# A minibinder against a Desulfobacter monooxygenase

The target is an antibiotic biosynthesis monooxygenase from Desulfobacter, possibly a single domain of the full protein.

Target sequence: MIILKINLTVLAEKQKEFLQTLLSLIESIKKEKGCSSYALFYEITDKNSFCIMEEWTNQKDLNHHLKSFRFGVLLGTKPLLLKPPIIQIYTPIDIRGMVFVEAIRAKEKE

Starting minibinder, 75 residues: SSEKKKKLFDLFLELAELALEKGEMSEEEGKEAFKIMVRDFKVLSPDVLIEQIRNVFPSPESQELIDKFEEENSD

This is the structural model for those sequences.
């Protein structure tokens, strides 16, 4: 599993254009081979700060996405941003869920 | 302006034809890109449209055509 995180700080007066670009892409990106998750977030206290979180099954499918014209359209939002987008790619070495959390909480109560 | 957007759309078509000829874009990708660009040309400003075009057609040849367009239409 590979995680692509994109942080975008949008100019206050440009939010409409920014969202139009993203809304045009979301359903198509979700259908791409190897896309297991796609979500858009914004900060409740700073509605100009957006984060896109994508999950990909393997590096080959992520690389295809990064080369795609759809990713190019996303990069086209650069004139609408206060600063360059921050792109980070994570390859988790371990993934733990609620079972791990429950075990930690049980141990600490002892 | 409306005139700049019309010229940008012509540039998009030229770049798409070049990408298809070079095998850099499939026919199905070209059809999807065309639908997206037609919608975006109605809504988005020239600055955003130019940046989209640069990132959709990243080849050196395409970048040269885009640079020439911007130089000729900088006013």
């Amino acid at each position: 599993m590979i995680i692509l995180k994109i942080n975008l700080t949008v100019l206050a007066e440009k939010q409409k254009e920014f969202l139009q670009t993203l809304l045009s892409l979301i359903e198509s990106i979700k259908k791409e081979k190897g896309c297991s998750s796609y979500a858009l977030f914004y900060e409740i206290t700073d509605k100009n700060s957006f984060c896109i979180m994508e999950e990909w099954t393997n590096q080959k499918d992520l690389n295809h996405h990064l080369k795609s014209f759809r990713f190019g359209v996303l990069l086209g939002t650069k004139p609408l941003l206060l600063k360059p987008p921050i792109i980070q790619i994570y390859t988790p070495i371990d993934i733990r869920g609620m079972v791990f959390v429950e075990a930690i909480r049980a141990k600490e109560k002892e | 302006s409306s005139e700049k957007k019309k010229k940008l759309f012509d540039l998009f078509l030229e770049l798409a034809e070049l990408a298809l000829e070079k095998g850099e874009m499939s026919e199905e990708e070209g059809k999807e890109a065309f639908k997206i660009m037609v919608r975006d040309f109605k809504v988005l400003s020239p600055d955003v449209l130019i940046e989209q075009i640069r990132n959709v057609f990243p080849s050196p040849e395409s970048q040269e055509l885009i640079d020439k367009f911007e130089e000729e239409n900088s006013d």

The site on the target is helical and has two parts. One includes the polar Glu17, Gln20, Thr21, Ser24 and Ser28, along with Leu25. The other runs from Phe69 to Leu80 and is more hydrophobic, with glycines at 72 and 76 and positive charges at Arg70 and Lys78.

The binder's second helix lies against target Phe69, Arg70, Ser24 and Ser28, and the following loop meets target Glu17. Its third helix covers the target from Gly72 to Leu80.

All structures and binding effects described here are computed, not measured. Each variant is built from the best design so far, the incumbent, and compared with it.

## 1. Valine 48 to arginine

The prediction for valine 48 to arginine, in summary: a setback. Val48, on the binder's third helix, rests against target Leu80. With arginine there, the binder cannot be reliably placed on the target. A long, charged side chain probably suits this hydrophobic spot poorly, since covering a charge means stripping away its water. Valine stays.

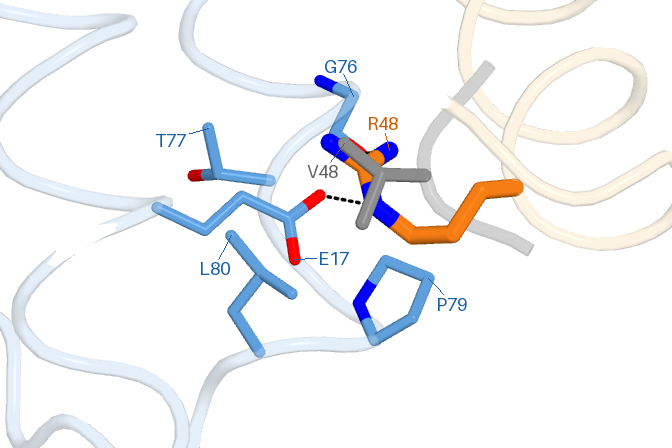
Valine 48 to arginine near target Glu17, Gly76, Pro79 and Leu80, with the old side chain in gray, the new one in orange and target residues in blue. In every panel, a dashed line is a polar contact in that particular model; the text follows the consensus of the predictions, so the two can differ.

## 2. Methionine 25 to isoleucine

Once methionine 25 is swapped to isoleucine, affinity is expected to be lower. Met25 sits in a binder loop and only grazes target Phe69, and the variant has no dependable modelled complex. So light a contact does not explain the loss, though a stiffer, branched side chain may fit the loop less well. The swap is dropped.

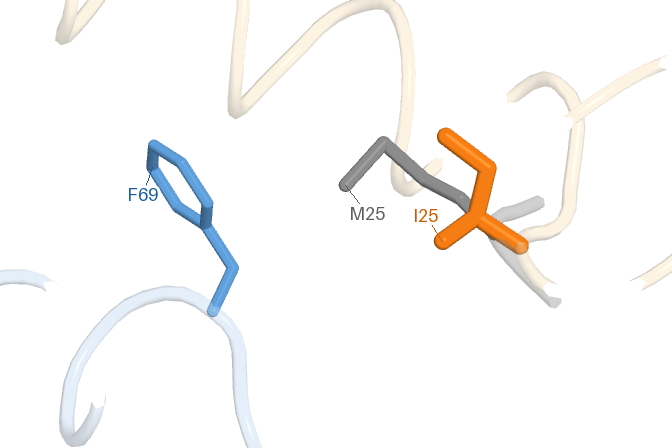
Methionine 25 to isoleucine beside target Phe69.

## 3. Glutamate 29 to leucine

If you swap glutamate 29 to leucine, predicted binding goes down sharply. Glu29, on the binder's second helix, lies against target Phe69. Leucine might seem a natural partner for that ring, yet the binder's placement becomes uncertain. Target Arg70 is next to Phe69, so the lost negative charge may matter more than the added hydrophobicity. The starting design remains the incumbent.

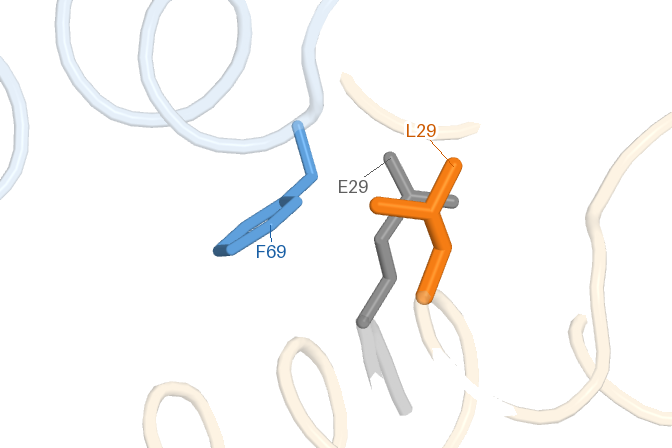
Glutamate 29 to leucine beside target Phe69.

## 4. Serine 45 to arginine and asparagine 55 to tyrosine

The complex bearing serine 45 to arginine and asparagine 55 to tyrosine is predicted to be about as tight as the incumbent's. In the binder's loop, Ser45 hydrogen bonds to target Glu17, partly through backbone. Arg45 forms a salt bridge with that glutamate instead, but also brings positive charge near target Lys14.

On the third helix, Tyr55 keeps the asparagine's contacts with target Gly72 and Leu75 and extends to Gly76. Binder Glu32 also gains packing against target Arg70. Gains and costs may cancel, but the swaps cannot be judged separately. Neither is kept.

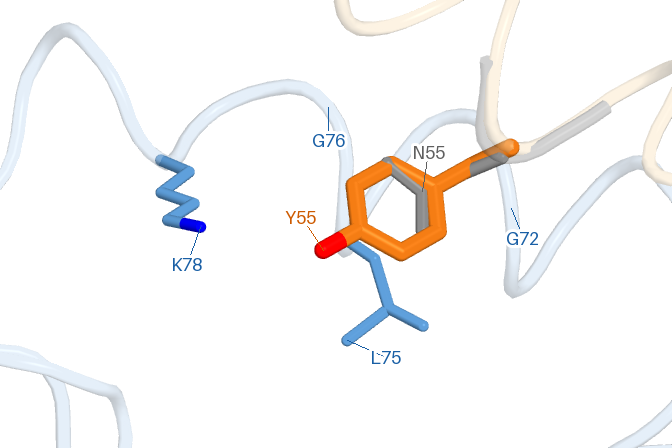
Asparagine 55 to tyrosine near target Gly72, Leu75, Gly76 and Lys78.

## 5. Glutamate 29 to aspartate

The computed summary for glutamate 29 to aspartate: an improvement. Binder Asp29 still touches target Phe69 and adds a salt bridge to Arg70, while binder Val56 comes against target Val73. The shorter side chain seems to hold its carboxylate in a better place for the arginine. Together with the leucine variant, this suggests that both charge and reach matter here. The variant becomes the incumbent.

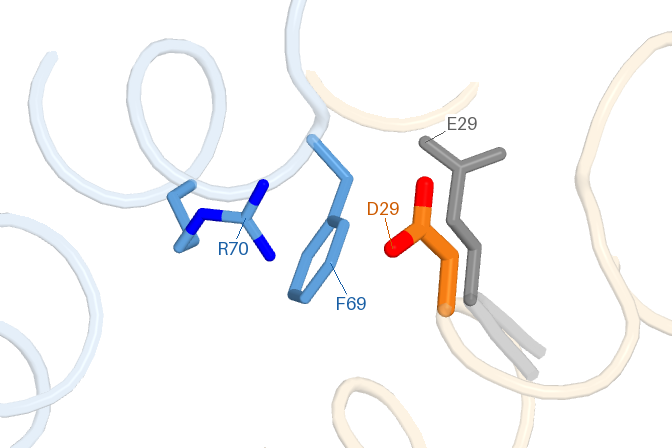
Glutamate 29 to aspartate with target Phe69 and Arg70.

## 6. Glutamate 51 to lysine

Once glutamate 51 is swapped to lysine, modelled affinity is far lower. Glu51, on the binder's third helix, lies against target Gly76, Lys78 and Pro79. The lysine variant settles into no trustworthy arrangement, so its contacts cannot be read. Repulsion from target Lys78 is a plausible cause. Glutamate stays.

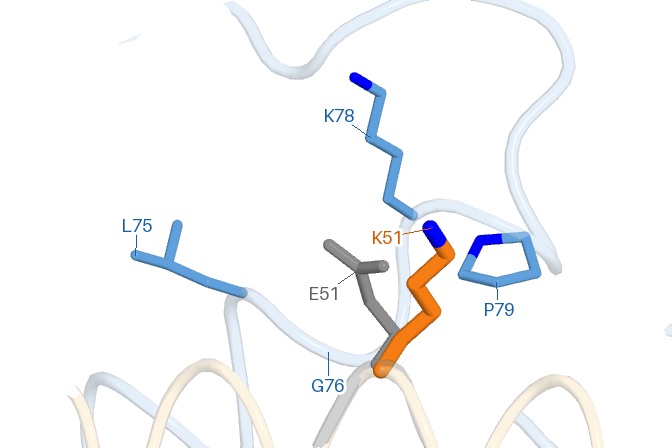
Glutamate 51 to lysine near target Leu75, Gly76, Lys78 and Pro79.

## 7. Glutamine 52 to serine

If you swap glutamine 52 to serine, binding is predicted to go down. Both side chains touch target Val73 from the binder's third helix, and the differences appear elsewhere. Binder Asp47 gains contact with target Pro79, and binder Asn55 hydrogen bonds to the backbone of target Gly72.

On the second helix, however, Asp29 loses its salt bridge to target Arg70, and Glu32 lets go of target Ser28 and Phe69. A small residue at 52 may let the third helix settle closer at the second's expense. The incumbent stands.

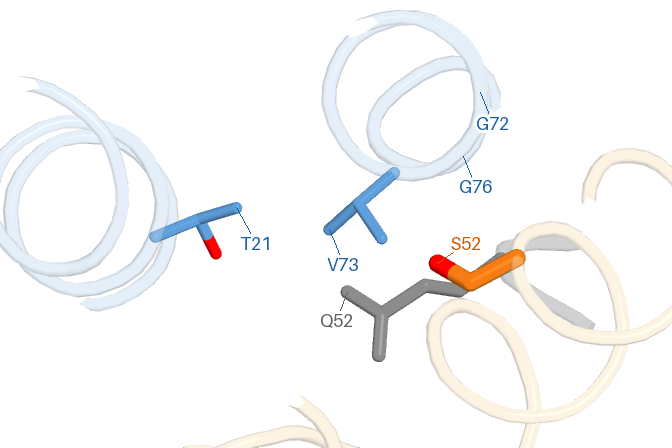
Glutamine 52 to serine among target Thr21, Gly72, Val73 and Gly76.

## 8. Serine 45 to lysine

The complex bearing serine 45 to lysine is expected to be looser than the incumbent's. The binder's loop loses its hydrogen bonds to target Glu17, and Lys45 sits near the like charge of target Lys14. New contact between binder Val48 and target Pro79 apparently does not compensate. The earlier arginine also approached Lys14 but paired with Glu17, which may be why it was tolerated, although its companion swap clouds the comparison. Serine stays.

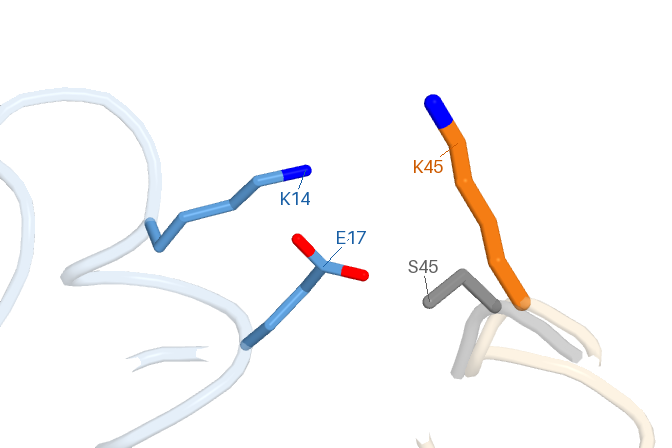
Serine 45 to lysine with target Lys14 and Glu17.

## 9. Leucine 44 to glutamine and glutamate 51 to lysine

The predicted verdict on leucine 44 to glutamine with glutamate 51 to lysine: a large setback. In the incumbent, Leu44 in the loop leans on target Glu17, and Glu51 meets target Gly76, Lys78 and Pro79. The variant cannot be positioned with confidence. Lys51 alone does similar damage, so this says little about Gln44 except that it offers no rescue. Both swaps are dropped.

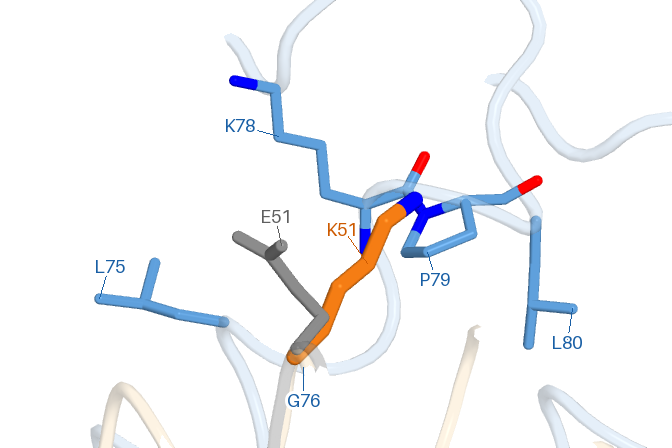
Glutamate 51 to lysine, with the variant overlaid on the earlier design's pose, near target Leu75, Gly76, Lys78, Pro79 and Leu80.

## 10. Valine 48 to asparagine

Once valine 48 is swapped to asparagine, predicted affinity is much lower. Binder Val48 contacts target Leu80, whereas the variant yields no reliable bound structure. Asparagine is close to valine in size, so bulk is an unlikely explanation. Both it and arginine put polar groups against a nonpolar patch, which suggests that the position needs a hydrophobic residue. Valine is retained.

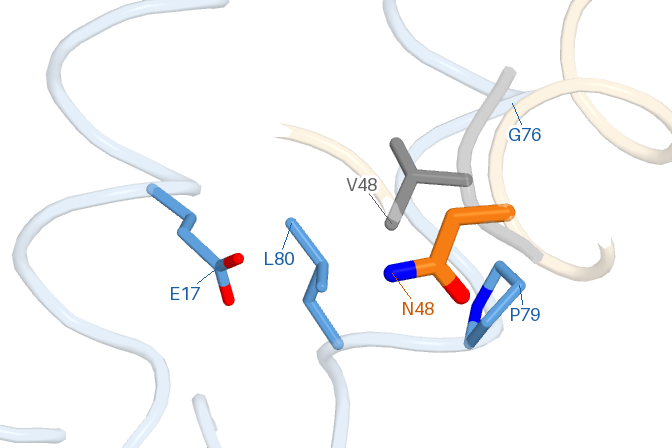
Valine 48 to asparagine near target Glu17, Gly76, Pro79 and Leu80.

## 11. Glutamine 52 to isoleucine

If you swap glutamine 52 to isoleucine, computed binding goes up greatly. In the incumbent, Gln52 touches target Val73, while Ile52 covers Gly76 as well. Glycine leaves a shallow hollow in a helix surface, and a hydrophobic side chain can plausibly fill it without the cost of burying an amide.

Other contacts adjust. Binder Ile36 reaches target Leu25 and binder Val43 meets target Glu17. Binder Ser45 loses its hydrogen bonds to Glu17, and binder Glu51 leaves target Lys78. The added nonpolar packing appears to outweigh these losses. This variant, carrying Asp29 and Ile52, becomes the incumbent.

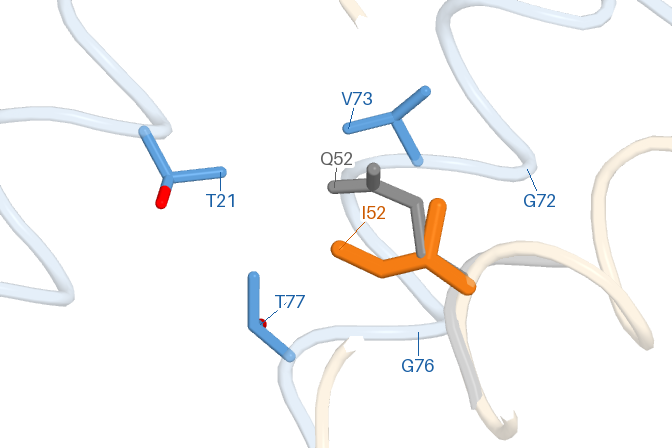
Glutamine 52 to isoleucine among target Thr21, Gly72, Val73, Gly76 and Thr77.

## 12. Arginine 39 to lysine and valine 43 to isoleucine

The complex bearing arginine 39 to lysine and valine 43 to isoleucine is predicted to be tighter than the incumbent's. Both positions are on the binder's second helix. Arg39 hydrogen bonds to the backbone of target Ser24, a residue that Lys39 merely brushes. Val43 touches target Glu17 and Gln20, and Ile43 only Gln20.

Elsewhere, binder Val56 gains contact with target Phe69, and binder Glu32 loses its salt bridge to target Arg70. These contacts do not readily explain the gain, and neither swap can be credited alone. Both are carried forward in the new incumbent.

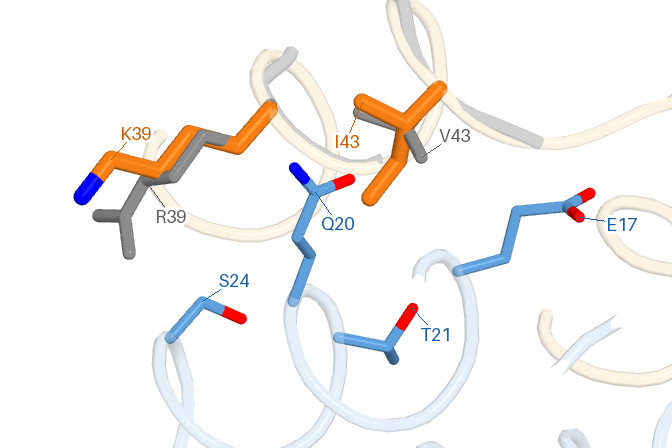
Valine 43 to isoleucine and arginine 39 to lysine along target Glu17, Gln20, Thr21 and Ser24.

## 13. Aspartate 47 to asparagine

The modelled summary for aspartate 47 to asparagine: a neutral change. Either residue, on the binder's third helix, only skims target Pro79, so the charge here seems to matter little. Binder Val56 slips off target Phe69 without evident cost. The swap is not kept.

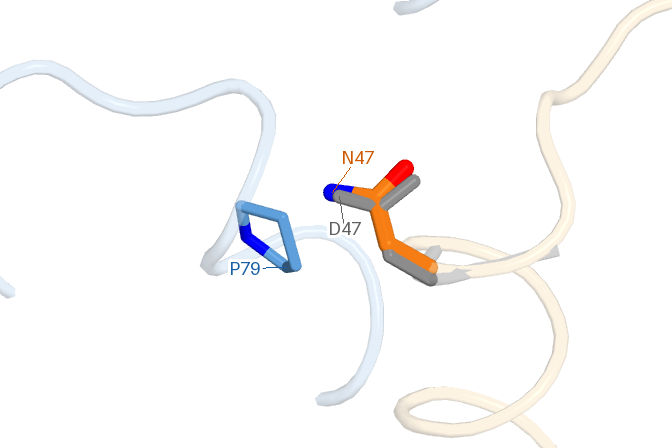
Aspartate 47 to asparagine beside target Pro79.

## 14. Glutamate 51 to serine

Once glutamate 51 is swapped to serine, expected affinity is essentially unchanged. Binder Ser51 keeps the contacts with target Gly76 and Pro79 and adds a hydrogen bond to the Gly76 backbone, while binder Val56 loses target Phe69. The negative charge appears dispensable in this incumbent, which suggests that the trouble with lysine comes from what it adds. Glutamate stays.

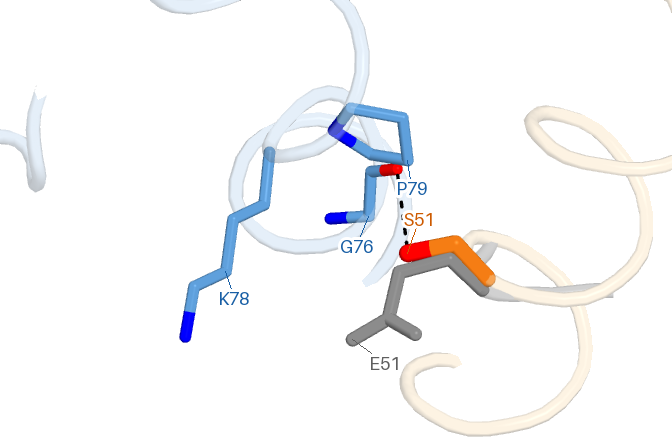
Glutamate 51 to serine near target Gly76, Lys78 and Pro79.

## 15. Alanine 33 to leucine

If you swap alanine 33 to leucine, predicted binding stays about where it is. Ala33, on the binder's second helix, already touches target Phe69. Leucine does the same and finds no new partner, while binder Val56 loses its contact with that ring. The extra bulk may simply redistribute the packing around Phe69. Alanine is retained.

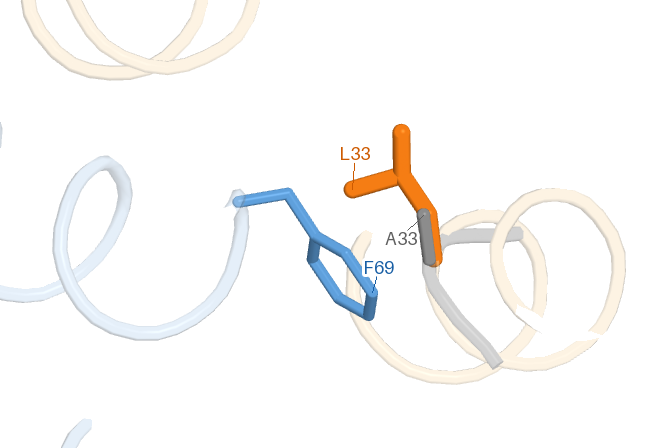
Alanine 33 to leucine beside target Phe69.

## 16. Isoleucine 36 to lysine

The modelled complex bearing isoleucine 36 to lysine is likely about as tight as the incumbent's. Ile36, on the binder's second helix, spans target Leu25 and Phe69. Lys36 keeps Leu25 but trades Phe69 for target Thr21, hydrogen bonding to its backbone and to Ser24. Binder Glu32 also regains its salt bridge to target Arg70.

This position lies between hydrophobic and polar surfaces, so lysine's nonpolar stem and charged tip may each find a partner. The exchange brings no clear advantage, and isoleucine stays.

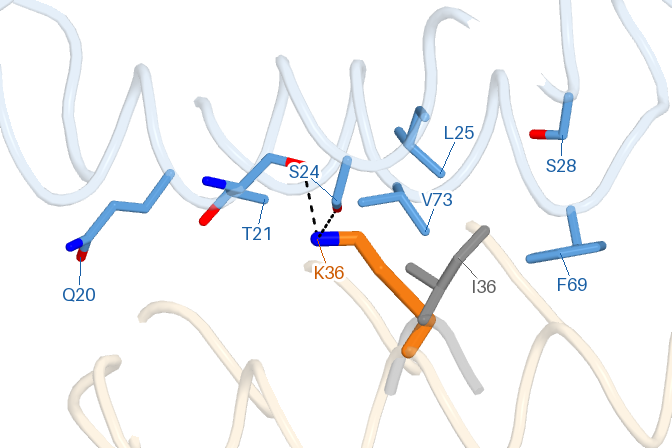
Isoleucine 36 to lysine among target Thr21, Ser24, Leu25 and Phe69.

## 17. Isoleucine 52 to threonine

The prediction for isoleucine 52 to threonine, in short: a severe setback. Binder Ile52 covers target Val73 and Gly76, whereas Thr52 touches Phe69 and Val73, and the whole binder shifts. Binder Ile36, Met37 and Leu44 pick up target Arg70, Phe69 and Val73, respectively. Binder Asp29 and Glu32 leave Phe69, and the Asp29 salt bridge breaks.

Threonine is branched like isoleucine but smaller and polar. With serine also faring worse than glutamine, the position seems to need both reach and hydrophobicity. The incumbent stands.

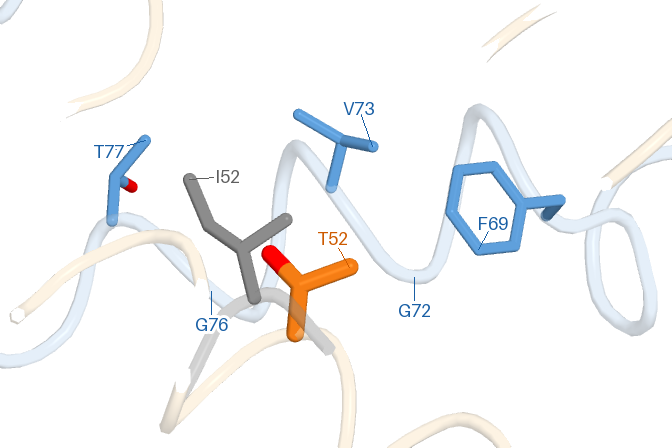
Isoleucine 52 to threonine among target Phe69, Gly72, Val73, Gly76 and Thr77.

## 18. Glutamate 51 to threonine

Once glutamate 51 is swapped to threonine, computed affinity is much the same. Binder Thr51 lies against target Gly76 and Pro79 as glutamate does, with no contacts changing elsewhere. As with serine, a small neutral residue seems enough for this surface. The swap is not carried forward.

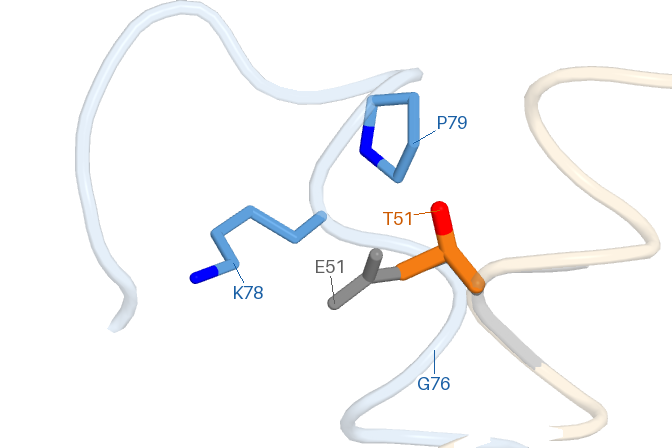
Glutamate 51 to threonine near target Gly76, Lys78 and Pro79.

## 19. Aspartate 47 to leucine

If you swap aspartate 47 to leucine, binding is expected to hold roughly steady. Binder Leu47 makes fuller contact with target Pro79, which aspartate hardly reaches. Acidic, neutral polar and hydrophobic residues all fare alike here, suggesting a peripheral position where extra contact adds little. Aspartate stays.

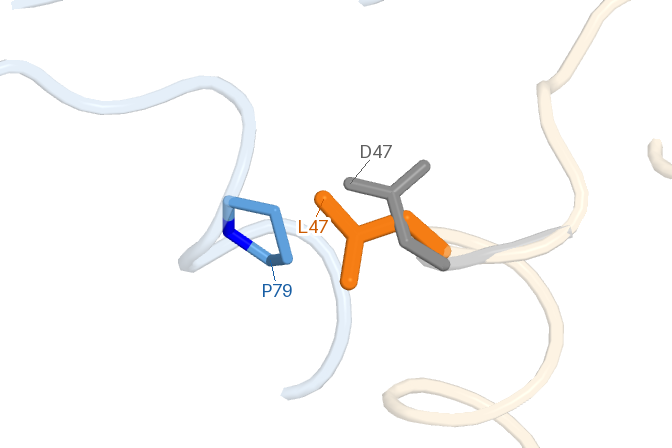
Aspartate 47 to leucine beside target Pro79.

## The resulting design

The best design overall is variant 12: SSEKKKKLFDLFLELAELALEKGEMSEEDGKEAFKIMVKDFKILSPDVLIEIIRNVFPSPESQELIDKFEEENSD

It carries glutamate 29 to aspartate, arginine 39 to lysine, valine 43 to isoleucine and glutamine 52 to isoleucine. It is predicted to bind far better than the starting design, and its interface is modelled with confidence.

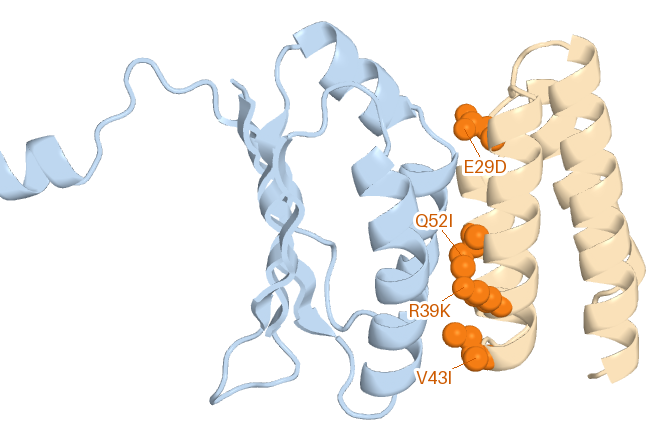
The whole final complex, with the target in pale blue, the binder in pale orange and side chains that differ from the start as orange spheres.

## What this target wants from a binder

The predictions favor hydrophobic coverage of the target from Phe69 to Leu80. Isoleucine at binder position 52, over target Val73 and Gly76, gives the largest predicted gain, and valine at 48 suits target Pro79 and Leu80. Binder Met25, Ala33, Ile36 and Val56 gather around target Phe69, and methionine is preferred to isoleucine at 25.

Beside that patch, the predictions favor a short acidic residue at binder position 29 to pair with target Arg70, while binder Glu32 hydrogen bonds to target Ser28. Binder Lys39 and Ile43, facing the polar part of the site, are supported only as a pair. There is latitude at binder position 47, and room for leucine at 33, lysine at 36, and serine or threonine at 51.

The choices to avoid in the binder are polar or charged residues at 48, small polar ones at 52 and leucine at 29. Lysine is also disfavored at 45 and 51, positions that lie near the target's own Lys14 and Lys78.